Designing a nanobody against a Haloprofundus PadR domain

The site on this target, the N-terminal domain of a PadR transcription regulator from Haloprofundus, posed a problem of mixed chemistry. Its helices set aliphatic side chains beside polar and acidic ones, so a binder had to cover greasy surface without stranding a charge away from water.

Target sequence: MRRNNRQTNESCVVPPEAATAITPLTGFQRDTLCVVAALDDAAPTGVVIAQTLGDIYEEEITSGRVYQNLRTLVEADLLEKRPIDGRTNAYTVTESSCDGLRAYAAWTEACVEAVGEPHPLFAI

Starting nanobody: DVQLQASGGGSVQAGGSLRLSCVASQNLSRVATVGWYRQVPGSQRERVALILARVLFYAGSVEGRFTISRDNAKNSIYLQMNNLKPEDSAVYYCRALIDQPYWGQGTQVTVSS

The two are predicted to dock like this:
């Protein structure tokens, strides 16, 4: 076993500060960010995002629910929207969103790695 | 508009294999998702397999038996279907999600016990 002198930064007790933009989100909002990130090179619209979420959940996702959550994520500076035409917007993830998702994923990985391991005192 | 042409269906005995193909009239390299769906008369269309960026999704009933793939140079989407069962009998539709969903015309798969 190799101990890092900075193990406190990977503790599963508290999410890292970089993830603070992500931790207050609902699961649906977090999944929405992941879909937009995964589809980045396709410049997804709200319709595309809704259809993709519906495919993942195997259920129909109303456009109202998707639009409401996209608005919240834009207001939180986690997505940018760009008009494609007079009535349609494309969405992209921001750098803040990517940084937050990376930090959140690393924290969840650290939590899973702790399962069945001796618990370090104060992760130091 | 995008046109999708599905083929490769047919009749096969249980335990057999089929490979479905779907050719698009446009380049699929920047499409959001591609996938295969199936429908039995009187039921809703259900997802069989989906490619989202680099992630593959399969219906639980087909996982381990079916493989979705794409060949961007040929503008084609494939579904390799192994160890077929009578409950796999359906019309199979390919789908490409670009600005909106586009569907192929379907290809019939019939699996006899």
């Amino acid at each position: 076993m190799r101990r890092n002198n900075r193990q406190t930064n990977e503790s599963c007790v508290v999410p890292p500060e970089a993830a603070t933009a992500i931790t207050p989100l609902t699961g649906f909002q977090r999944d929405t960010l992941c879909v937009v990130a995964a589809l980045d090179d396709a410049a997804p619209t709200g319709v595309v995002i809704a259809q993709t979420l519906g495919d993942i959940y195997e259920e129909e996702i109303t456009s109202g629910r998707v639009y409401q959550n996209l608005r919240t994520l834009v207001e939180a500076d986690l997505l940018e929207k760009r008009p494609i035409d007079g009535r349609t917007n494309a969405y992209t993830v921001t750098e803040s969103s990517c940084d937050g998702l990376r930090a959140y994923a690393a924290w969840t990985e650290a939590c899973v790695e702790a399962v069945g391991e001796p618990h370090p005192l104060f992760a130091i | 508009d995008v046109q999708l042409q599905a083929s490769g269906g047919g009749s096969v005995q249980a335990g057999g294999s089929l490979r479905l193909s779907c050719v698009a009239s446009q380049n699929l390299s920047r499409v959001a998702t591609v996938g295969w769906y199936r429908q039995v008369p009187g039921s809703q269309r259900e997802r069989v397999a989906l490619i989202l960026a680099r992630v593959l999704f399969y219906a639980g009933s087909v996982e381990g038996r079916f493989t979705i793939s794409r060949d961007n140079a040929k503008n084609s989407i494939y579904l390799q279907m192994n160890n077929l069962k009578p409950e796999d009998s359906a019309v199979y539709y390919c789908r490409a999600l670009i600005d909106q969903p586009y569907w192929g015309q379907g290809t019939q798969v019939t699996v006899s016990s």

All structures and outcomes described here came from computation, and none was measured. Numbering runs sequentially along each chain and follows no antibody scheme.

The target's Val35, Ala38, Leu39, Val48 and Ile56 supplied the nonpolar surface, Gln51 and Thr52 the neutral polar groups, and Asp41, Asp55 and Glu58 the negative charge. Each trial added mutations to the best design so far, called the parent. Mutations always refer to the binder.

Trial 1. The first pair examined was F57W+L97V. The binder's Phe57, in CDR2, had rested on the target's Ile56, and Leu97, in CDR3, on its Val48 and Gln51. Predicted binding was greatly diminished. The variant could not be placed reliably; a bulkier ring or a shorter aliphatic side chain may have spoiled the fit.

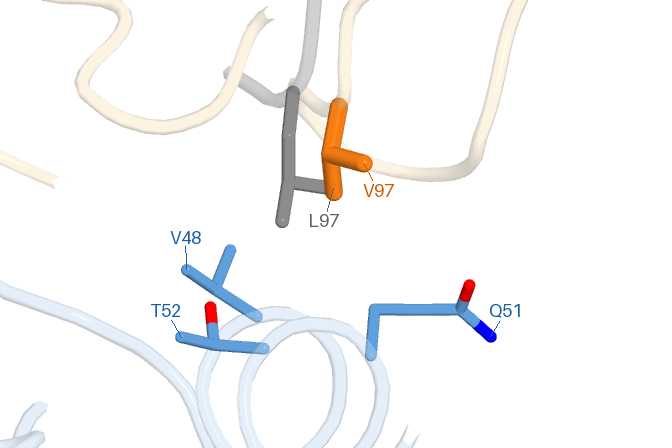
L97V beside the target's Val48, Gln51 and Thr52, with the old side chain gray, the new one orange and target residues blue. The close-ups each come from a single predicted structure, whose polar contacts are dashed; the text goes by what most predictions agree on, which may be fewer bonds.

Trial 2. L50M+R95E changed the binder's Leu50, which grazed the target's Asp55, and Arg95, which formed a salt bridge with that aspartate and a hydrogen bond with the target's Gln51. Recognition was predicted to deteriorate. No dependable pose emerged. Putting an acid opposite an acid was the likelier cause, although methionine was not tested separately.

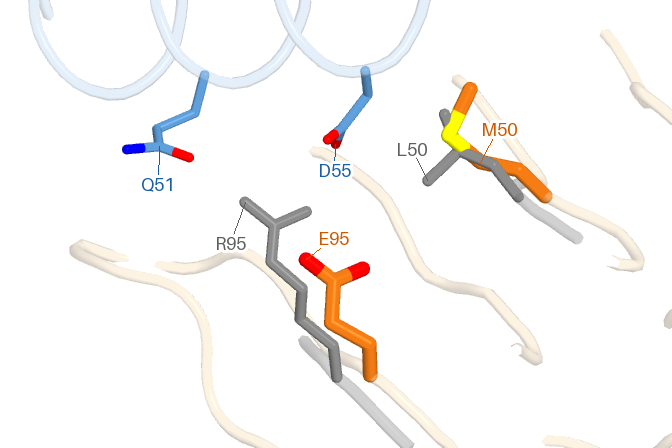
R95E and L50M with the target's Gln51 and Asp55.

Trial 3. L97Y+D99Q replaced the binder's Leu97, lying against the target's Val48 and Gln51, and Asp99, at the fringe of Val48. Relative to the parent, the variant was expected to bind far worse. Its position was uncertain. Tyrosine may have been too large for the space leucine filled.

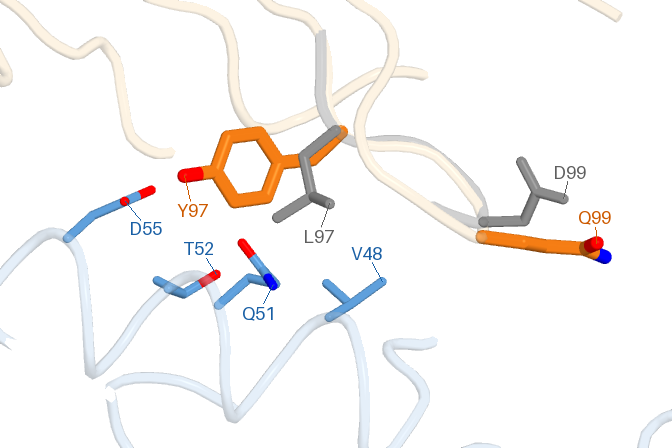
L97Y and D99Q, laid onto the earlier design's pose, near the target's Val48, Gln51, Thr52 and Asp55.

Trial 4. V31A+V34L altered CDR1, where Val31 had brushed the target's Ala42 and Val34 had no stable contact. In the model, this variant engaged the target more strongly than the parent did, and it became the new parent. Neither new residue touched the target steadily, and the binder's Phe57 lost its contact with the target's Ile56. The contacts did not explain the gain, though a change in how the loop sat was conceivable.

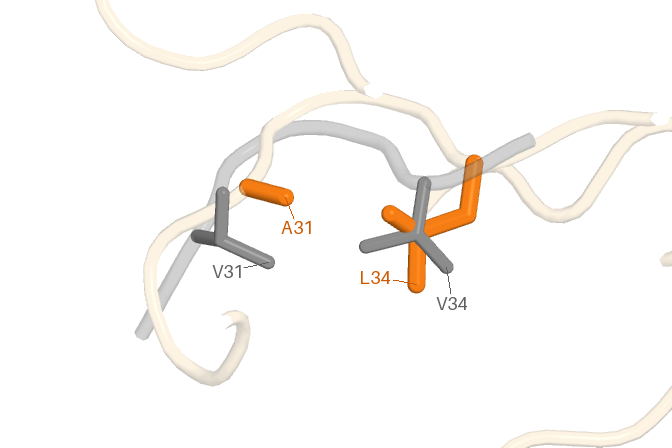
V31A and V34L, with no target residue near enough to be drawn.

Trial 5. In the new parent, the binder's Thr33 lay against the target's Thr52 and hydrogen-bonded to Asp55, while the binder's Leu52 covered the target's Leu39, Thr52 and Ile56. With T33E+L52W in place, predicted binding fell far below the parent's. No trustworthy pose was found. Glutamate probably repelled Asp55, and tryptophan may have overfilled the nonpolar patch.

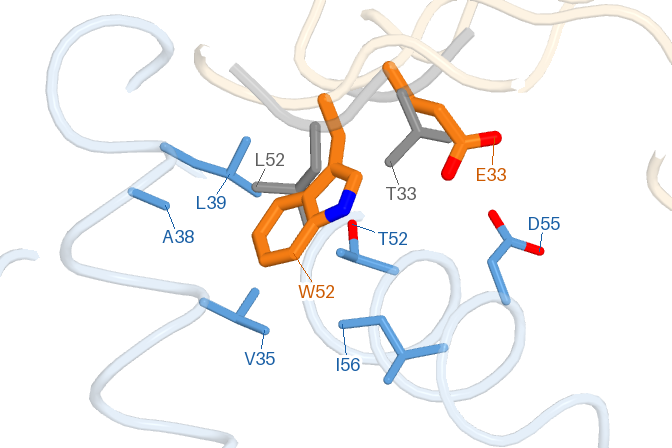
L52W and T33E with the target's Val35, Ala38, Leu39, Thr52, Asp55 and Ile56.

Trial 6. Next came L50G+D99T. The binder's Leu50 had leaned on the target's Asp55, and Asp99 had skimmed its Val47 and Val48. Computed binding was sharply reduced. Thr99 kept the same marginal contacts, but Gly50 made no lasting contact, and the binder's Tyr37 lost its hydrogen bond to Asp55. Removing the leucine side chain plausibly left a gap beside the aspartate.

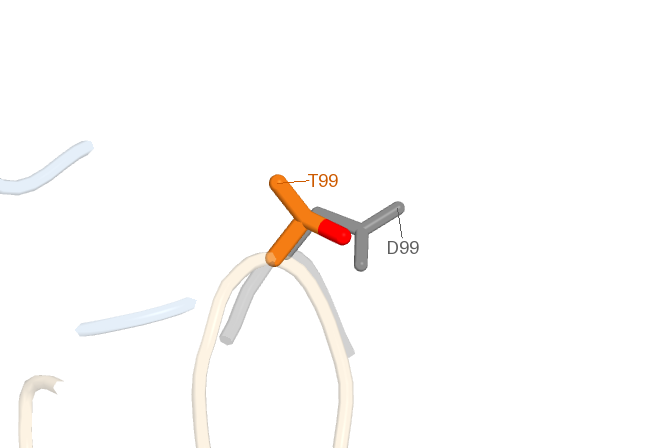
D99T, with no target residue close enough to appear.

Trial 7. A53F+L97H put rings in place of the binder's Ala53, which touched the target's Ala38, and Leu97, which touched its Gln51. Recognition was expected to deteriorate severely. The model settled on no convincing arrangement. Phenylalanine may have lacked room where a methyl group had sufficed, or histidine may have substituted poorly for leucine.

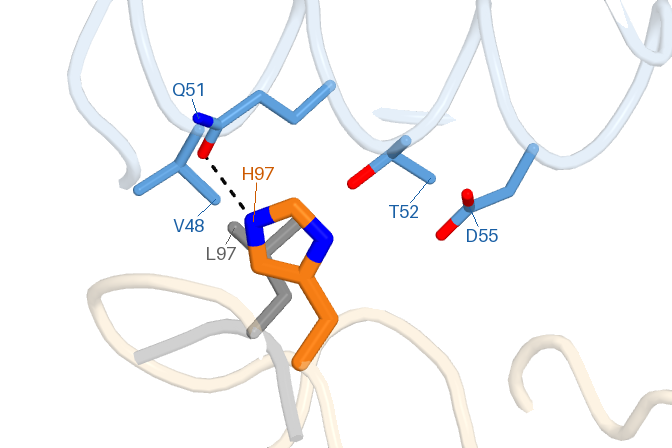
L97H among the target's Val48, Gln51, Thr52 and Asp55.

Trial 8. F57R+P101E changed the binder's Phe57, which had no steady contact in this parent, and Pro101, which sat against the target's Gln51. The prediction was that it bound worse than the parent. Arg57 hydrogen-bonded to the backbone of the target's Ile56, and Glu101 still met Gln51. The binder's Arg30 gained a salt bridge to the target's Asp41, and Thr33 settled against Asp55. However, the binder's Tyr37 lost its bond to Asp55, and its Leu52 and Ala53 came away from the target's Thr52 and Ala38, respectively. The new polar contacts apparently did not repay these losses.

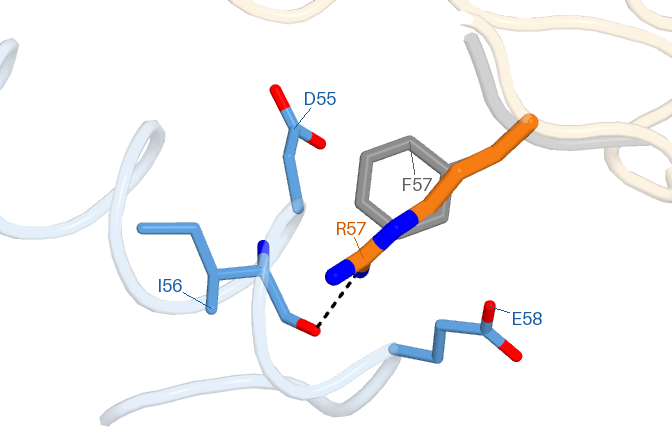
F57R near the target's Asp55, Ile56 and Glu58, with the old binder laid onto the new pose.

Trial 9. L52F+P101E replaced the binder's Leu52, on the target's Leu39, Thr52 and Ile56, and Pro101, on its Gln51. The modelled variant engaged the target more strongly than the parent did and took its place. Phe52 kept leucine's partners and also reached the target's Val35 and Ala38, whereas Glu101 only grazed Gln51. The binder's Arg30 bonded to the backbone of the target's Asp41, Thr33 pressed against Asp55, and Phe57 returned to Ile56. Lost were the hydrogen bonds from the binder's Tyr37 to Asp55 and Arg95 to Gln51, and Ala53's contact with Ala38. Wider coverage of the nonpolar patch by a flat ring was the likeliest benefit, though neither mutation was tested alone.

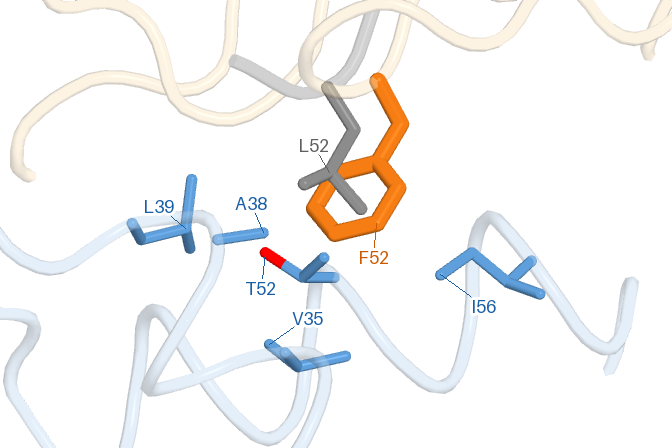
L52F against the target's Val35, Ala38, Leu39, Thr52 and Ile56.

Trial 10. The binder's Leu50 now rested on the target's Asp55, and Leu97 on its Gln51 and Thr52. With L50Y+L97F in place, the binder appeared in the model to underperform the parent by a wide margin. It had no well-defined pose. These polar neighbours may have left too little room for aromatic rings.

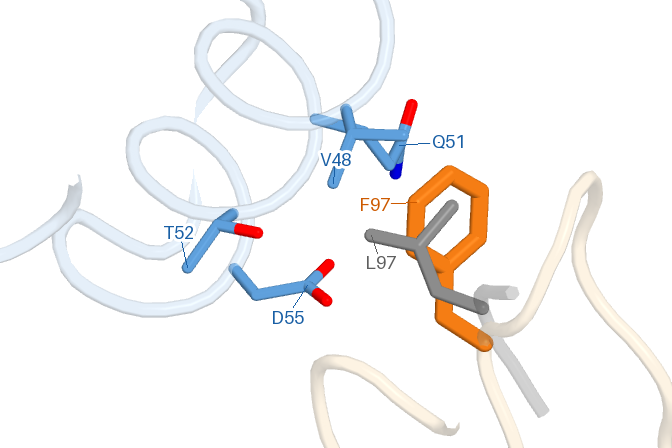
L97F with the target's Val48, Gln51, Thr52 and Asp55.

Trial 11. F52L+L97V was examined next. The binder's Phe52 had spanned the target's Val35, Ala38, Leu39, Thr52 and Ile56, and Leu97 had met its Gln51 and Thr52. Predicted binding was much diminished, and no reliable pose remained. Leucine at position 52 had supported a pose in earlier parents, so suspicion also fell on Val97, shared with trial 1.

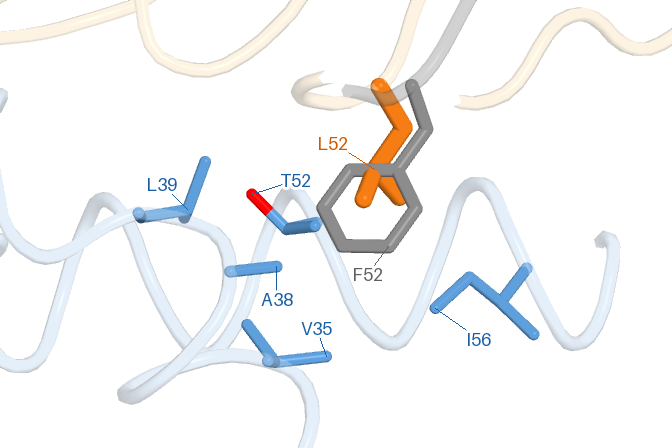
F52L facing the target's Val35, Ala38, Leu39, Thr52 and Ile56.

Trial 12. L50V+F57I introduced beta-branched residues where the binder's Leu50 touched the target's Asp55 and Phe57 touched its Ile56. Recognition was predicted to suffer greatly. Ile57 still reached Ile56, but Val50 had no consistent contact, and the binder's Leu97 slipped off the target's Thr52. As with glycine, a shorter residue at position 50 seemed unable to reach Asp55.

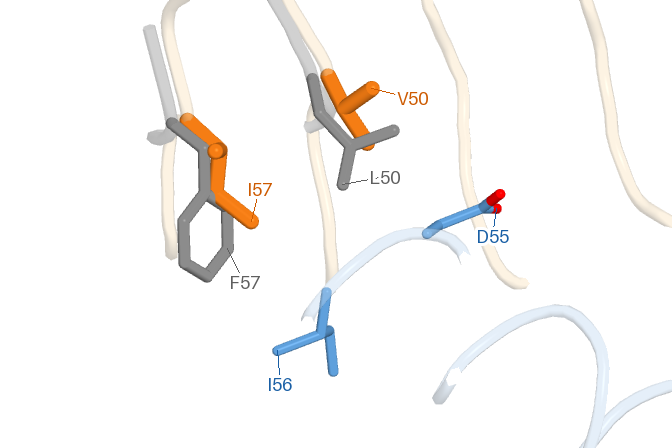
F57I and L50V beside the target's Asp55 and Ile56.

Trial 13. F52V+L97S shrank both the binder's Phe52, on the target's nonpolar patch, and Leu97, on its Gln51 and Thr52. Compared with the parent, the variant was expected to bind much worse. It could not be positioned with confidence, probably because too much nonpolar surface had been removed.

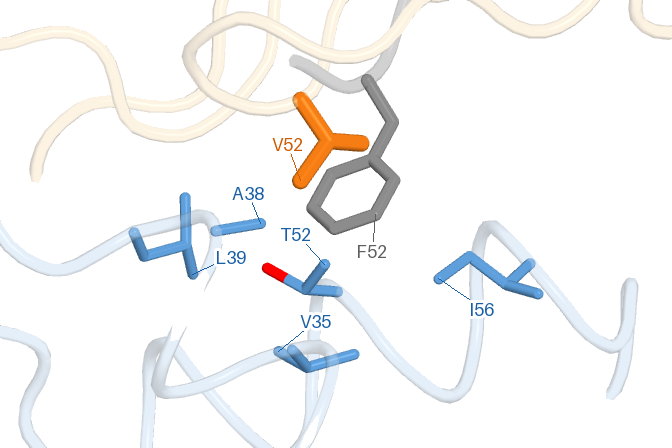
F52V with the target's Val35, Ala38, Leu39, Thr52 and Ile56.

Trial 14. A32P+F52M changed two binder residues that shared the target's Leu39: Ala32, and Phe52, which also covered the surrounding patch. The variant was predicted to engage the target far less strongly than the parent did. Its pose was unresolved. Proline may have distorted CDR1, and flexible methionine may have filled the patch less well than a ring.

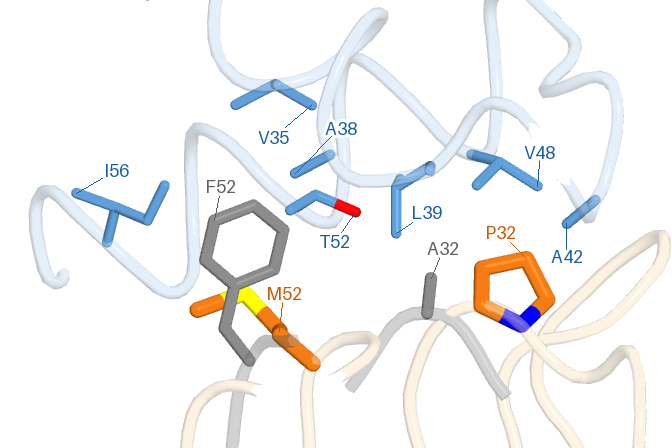
F52M and A32P near the target's Val35, Ala38, Leu39, Ala42, Val48, Thr52 and Ile56.

Trial 15. The binder's Leu50 lay against the target's Asp55, and Arg95 formed a salt bridge with it. With L50V+R95D in place, modelled binding fell well short of the parent's. No credible pose was obtained. Charge reversal probably created repulsion, as in trial 2, while valine may again have been too short.

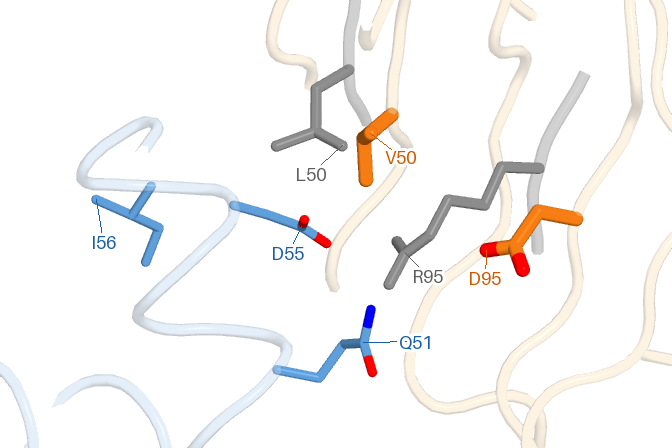
L50V and R95D with the target's Gln51, Asp55 and Ile56.

Trial 16. Here the pair was T33S+L97K. The binder's Thr33 had touched the target's Thr52 and Asp55, hydrogen-bonding to the latter, and Leu97 had rested on the target's Gln51 and Thr52. Computed binding was greatly weakened, with no secure pose. Serine kept the hydroxyl but lacked the methyl group, and lysine may have brought charge where nonpolar packing was needed, despite the acidic surroundings.

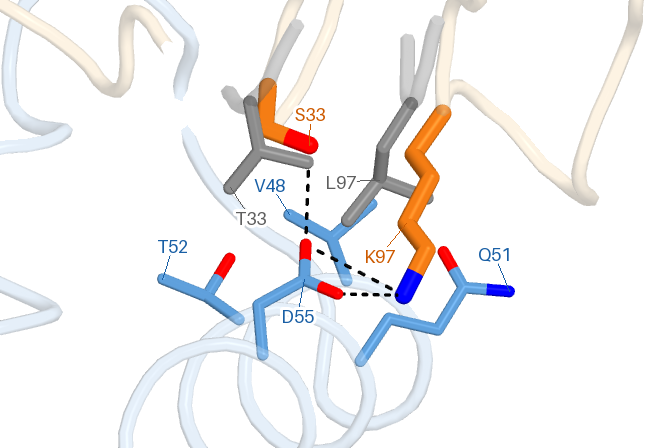
L97K and T33S among the target's Val48, Gln51, Thr52 and Asp55.

Trial 17. T33V+L97I made near-isosteric swaps at the binder's Thr33, which met the target's Thr52 and hydrogen-bonded to Asp55, and Leu97, which met the target's Gln51 and Thr52. Recognition was predicted to deteriorate sharply. Val33 kept the packing but could not form the hydrogen bond, and Ile97 exchanged Thr52 for the target's Val48. The binder's Tyr37 regained its bond to Asp55, evidently without compensating. The missing hydroxyl or the altered branching could have been responsible.

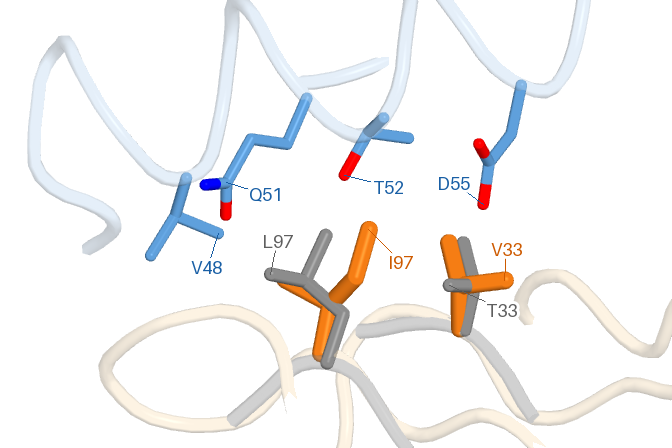
L97I and T33V beside the target's Val48, Gln51, Thr52 and Asp55.

Trial 18. T33S+F52Y removed a methyl group from the binder's Thr33, next to the target's Thr52 and Asp55, and added a hydroxyl to Phe52, on the nonpolar patch. Relative to the parent, expected binding was far worse. The placement was again unreliable. Burying tyrosine's hydroxyl could have been costly, but serine had also accompanied the loss in trial 16.

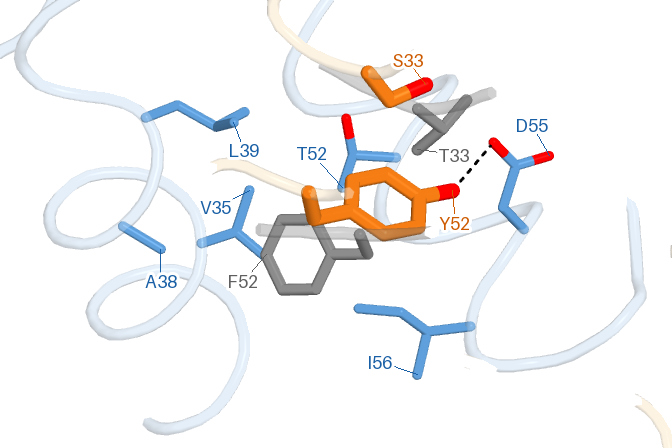
F52Y and T33S with the target's Val35, Ala38, Leu39, Thr52, Asp55 and Ile56.

The best design was the one from trial 9, carrying V31A+V34L+L52F+P101E. It was predicted to bind far better than the starting nanobody, with moderate confidence in the modelled interface.

Final nanobody: DVQLQASGGGSVQAGGSLRLSCVASQNLSRAATLGWYRQVPGSQRERVALIFARVLFYAGSVEGRFTISRDNAKNSIYLQMNNLKPEDSAVYYCRALIDQEYWGQGTQVTVSS

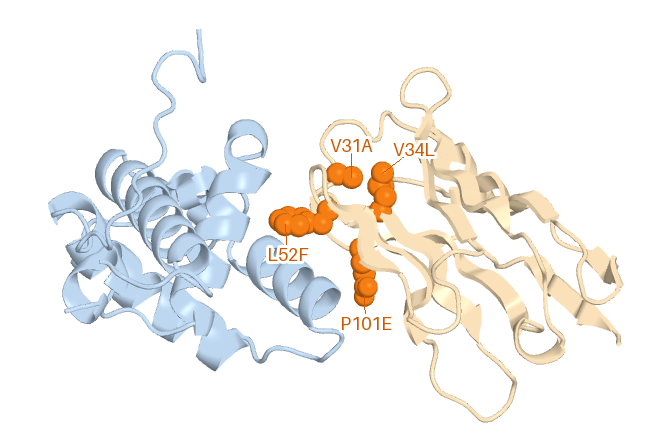
The whole final complex, with the target pale blue, the binder pale orange and side chains that differ from the start as orange spheres.

Because every trial paired two mutations, the preferences at single positions remained inferences. On the target's nonpolar patch, the predictions favored phenylalanine at binder position 52, flanked by Ala32 on the target's Leu39 and Phe57 on its Ile56. Around the target's Asp55, they favored threonine at binder position 33 for both packing and hydrogen bonding, leucine at 50 for reach, and arginine at 95 for the salt bridge. Leucine at 97 suited the target's Gln51 and Thr52, as every variant replacing it fared much worse. At the edges, the binder's Arg47 paired with the target's Glu58 and the backbone of Asp55, and Arg30 with the backbone of Asp41, although neither arginine was varied.

The predictions argued against acids facing the target's Asp55, against shrinking or enlarging the binder's leucines at 50 and 97, and against tryptophan, tyrosine or aliphatic replacements for its Phe52. Overall, they favored close nonpolar fit beside complementary partners for the target's acids, and an added hydrogen bond did not appear to make up for lost packing.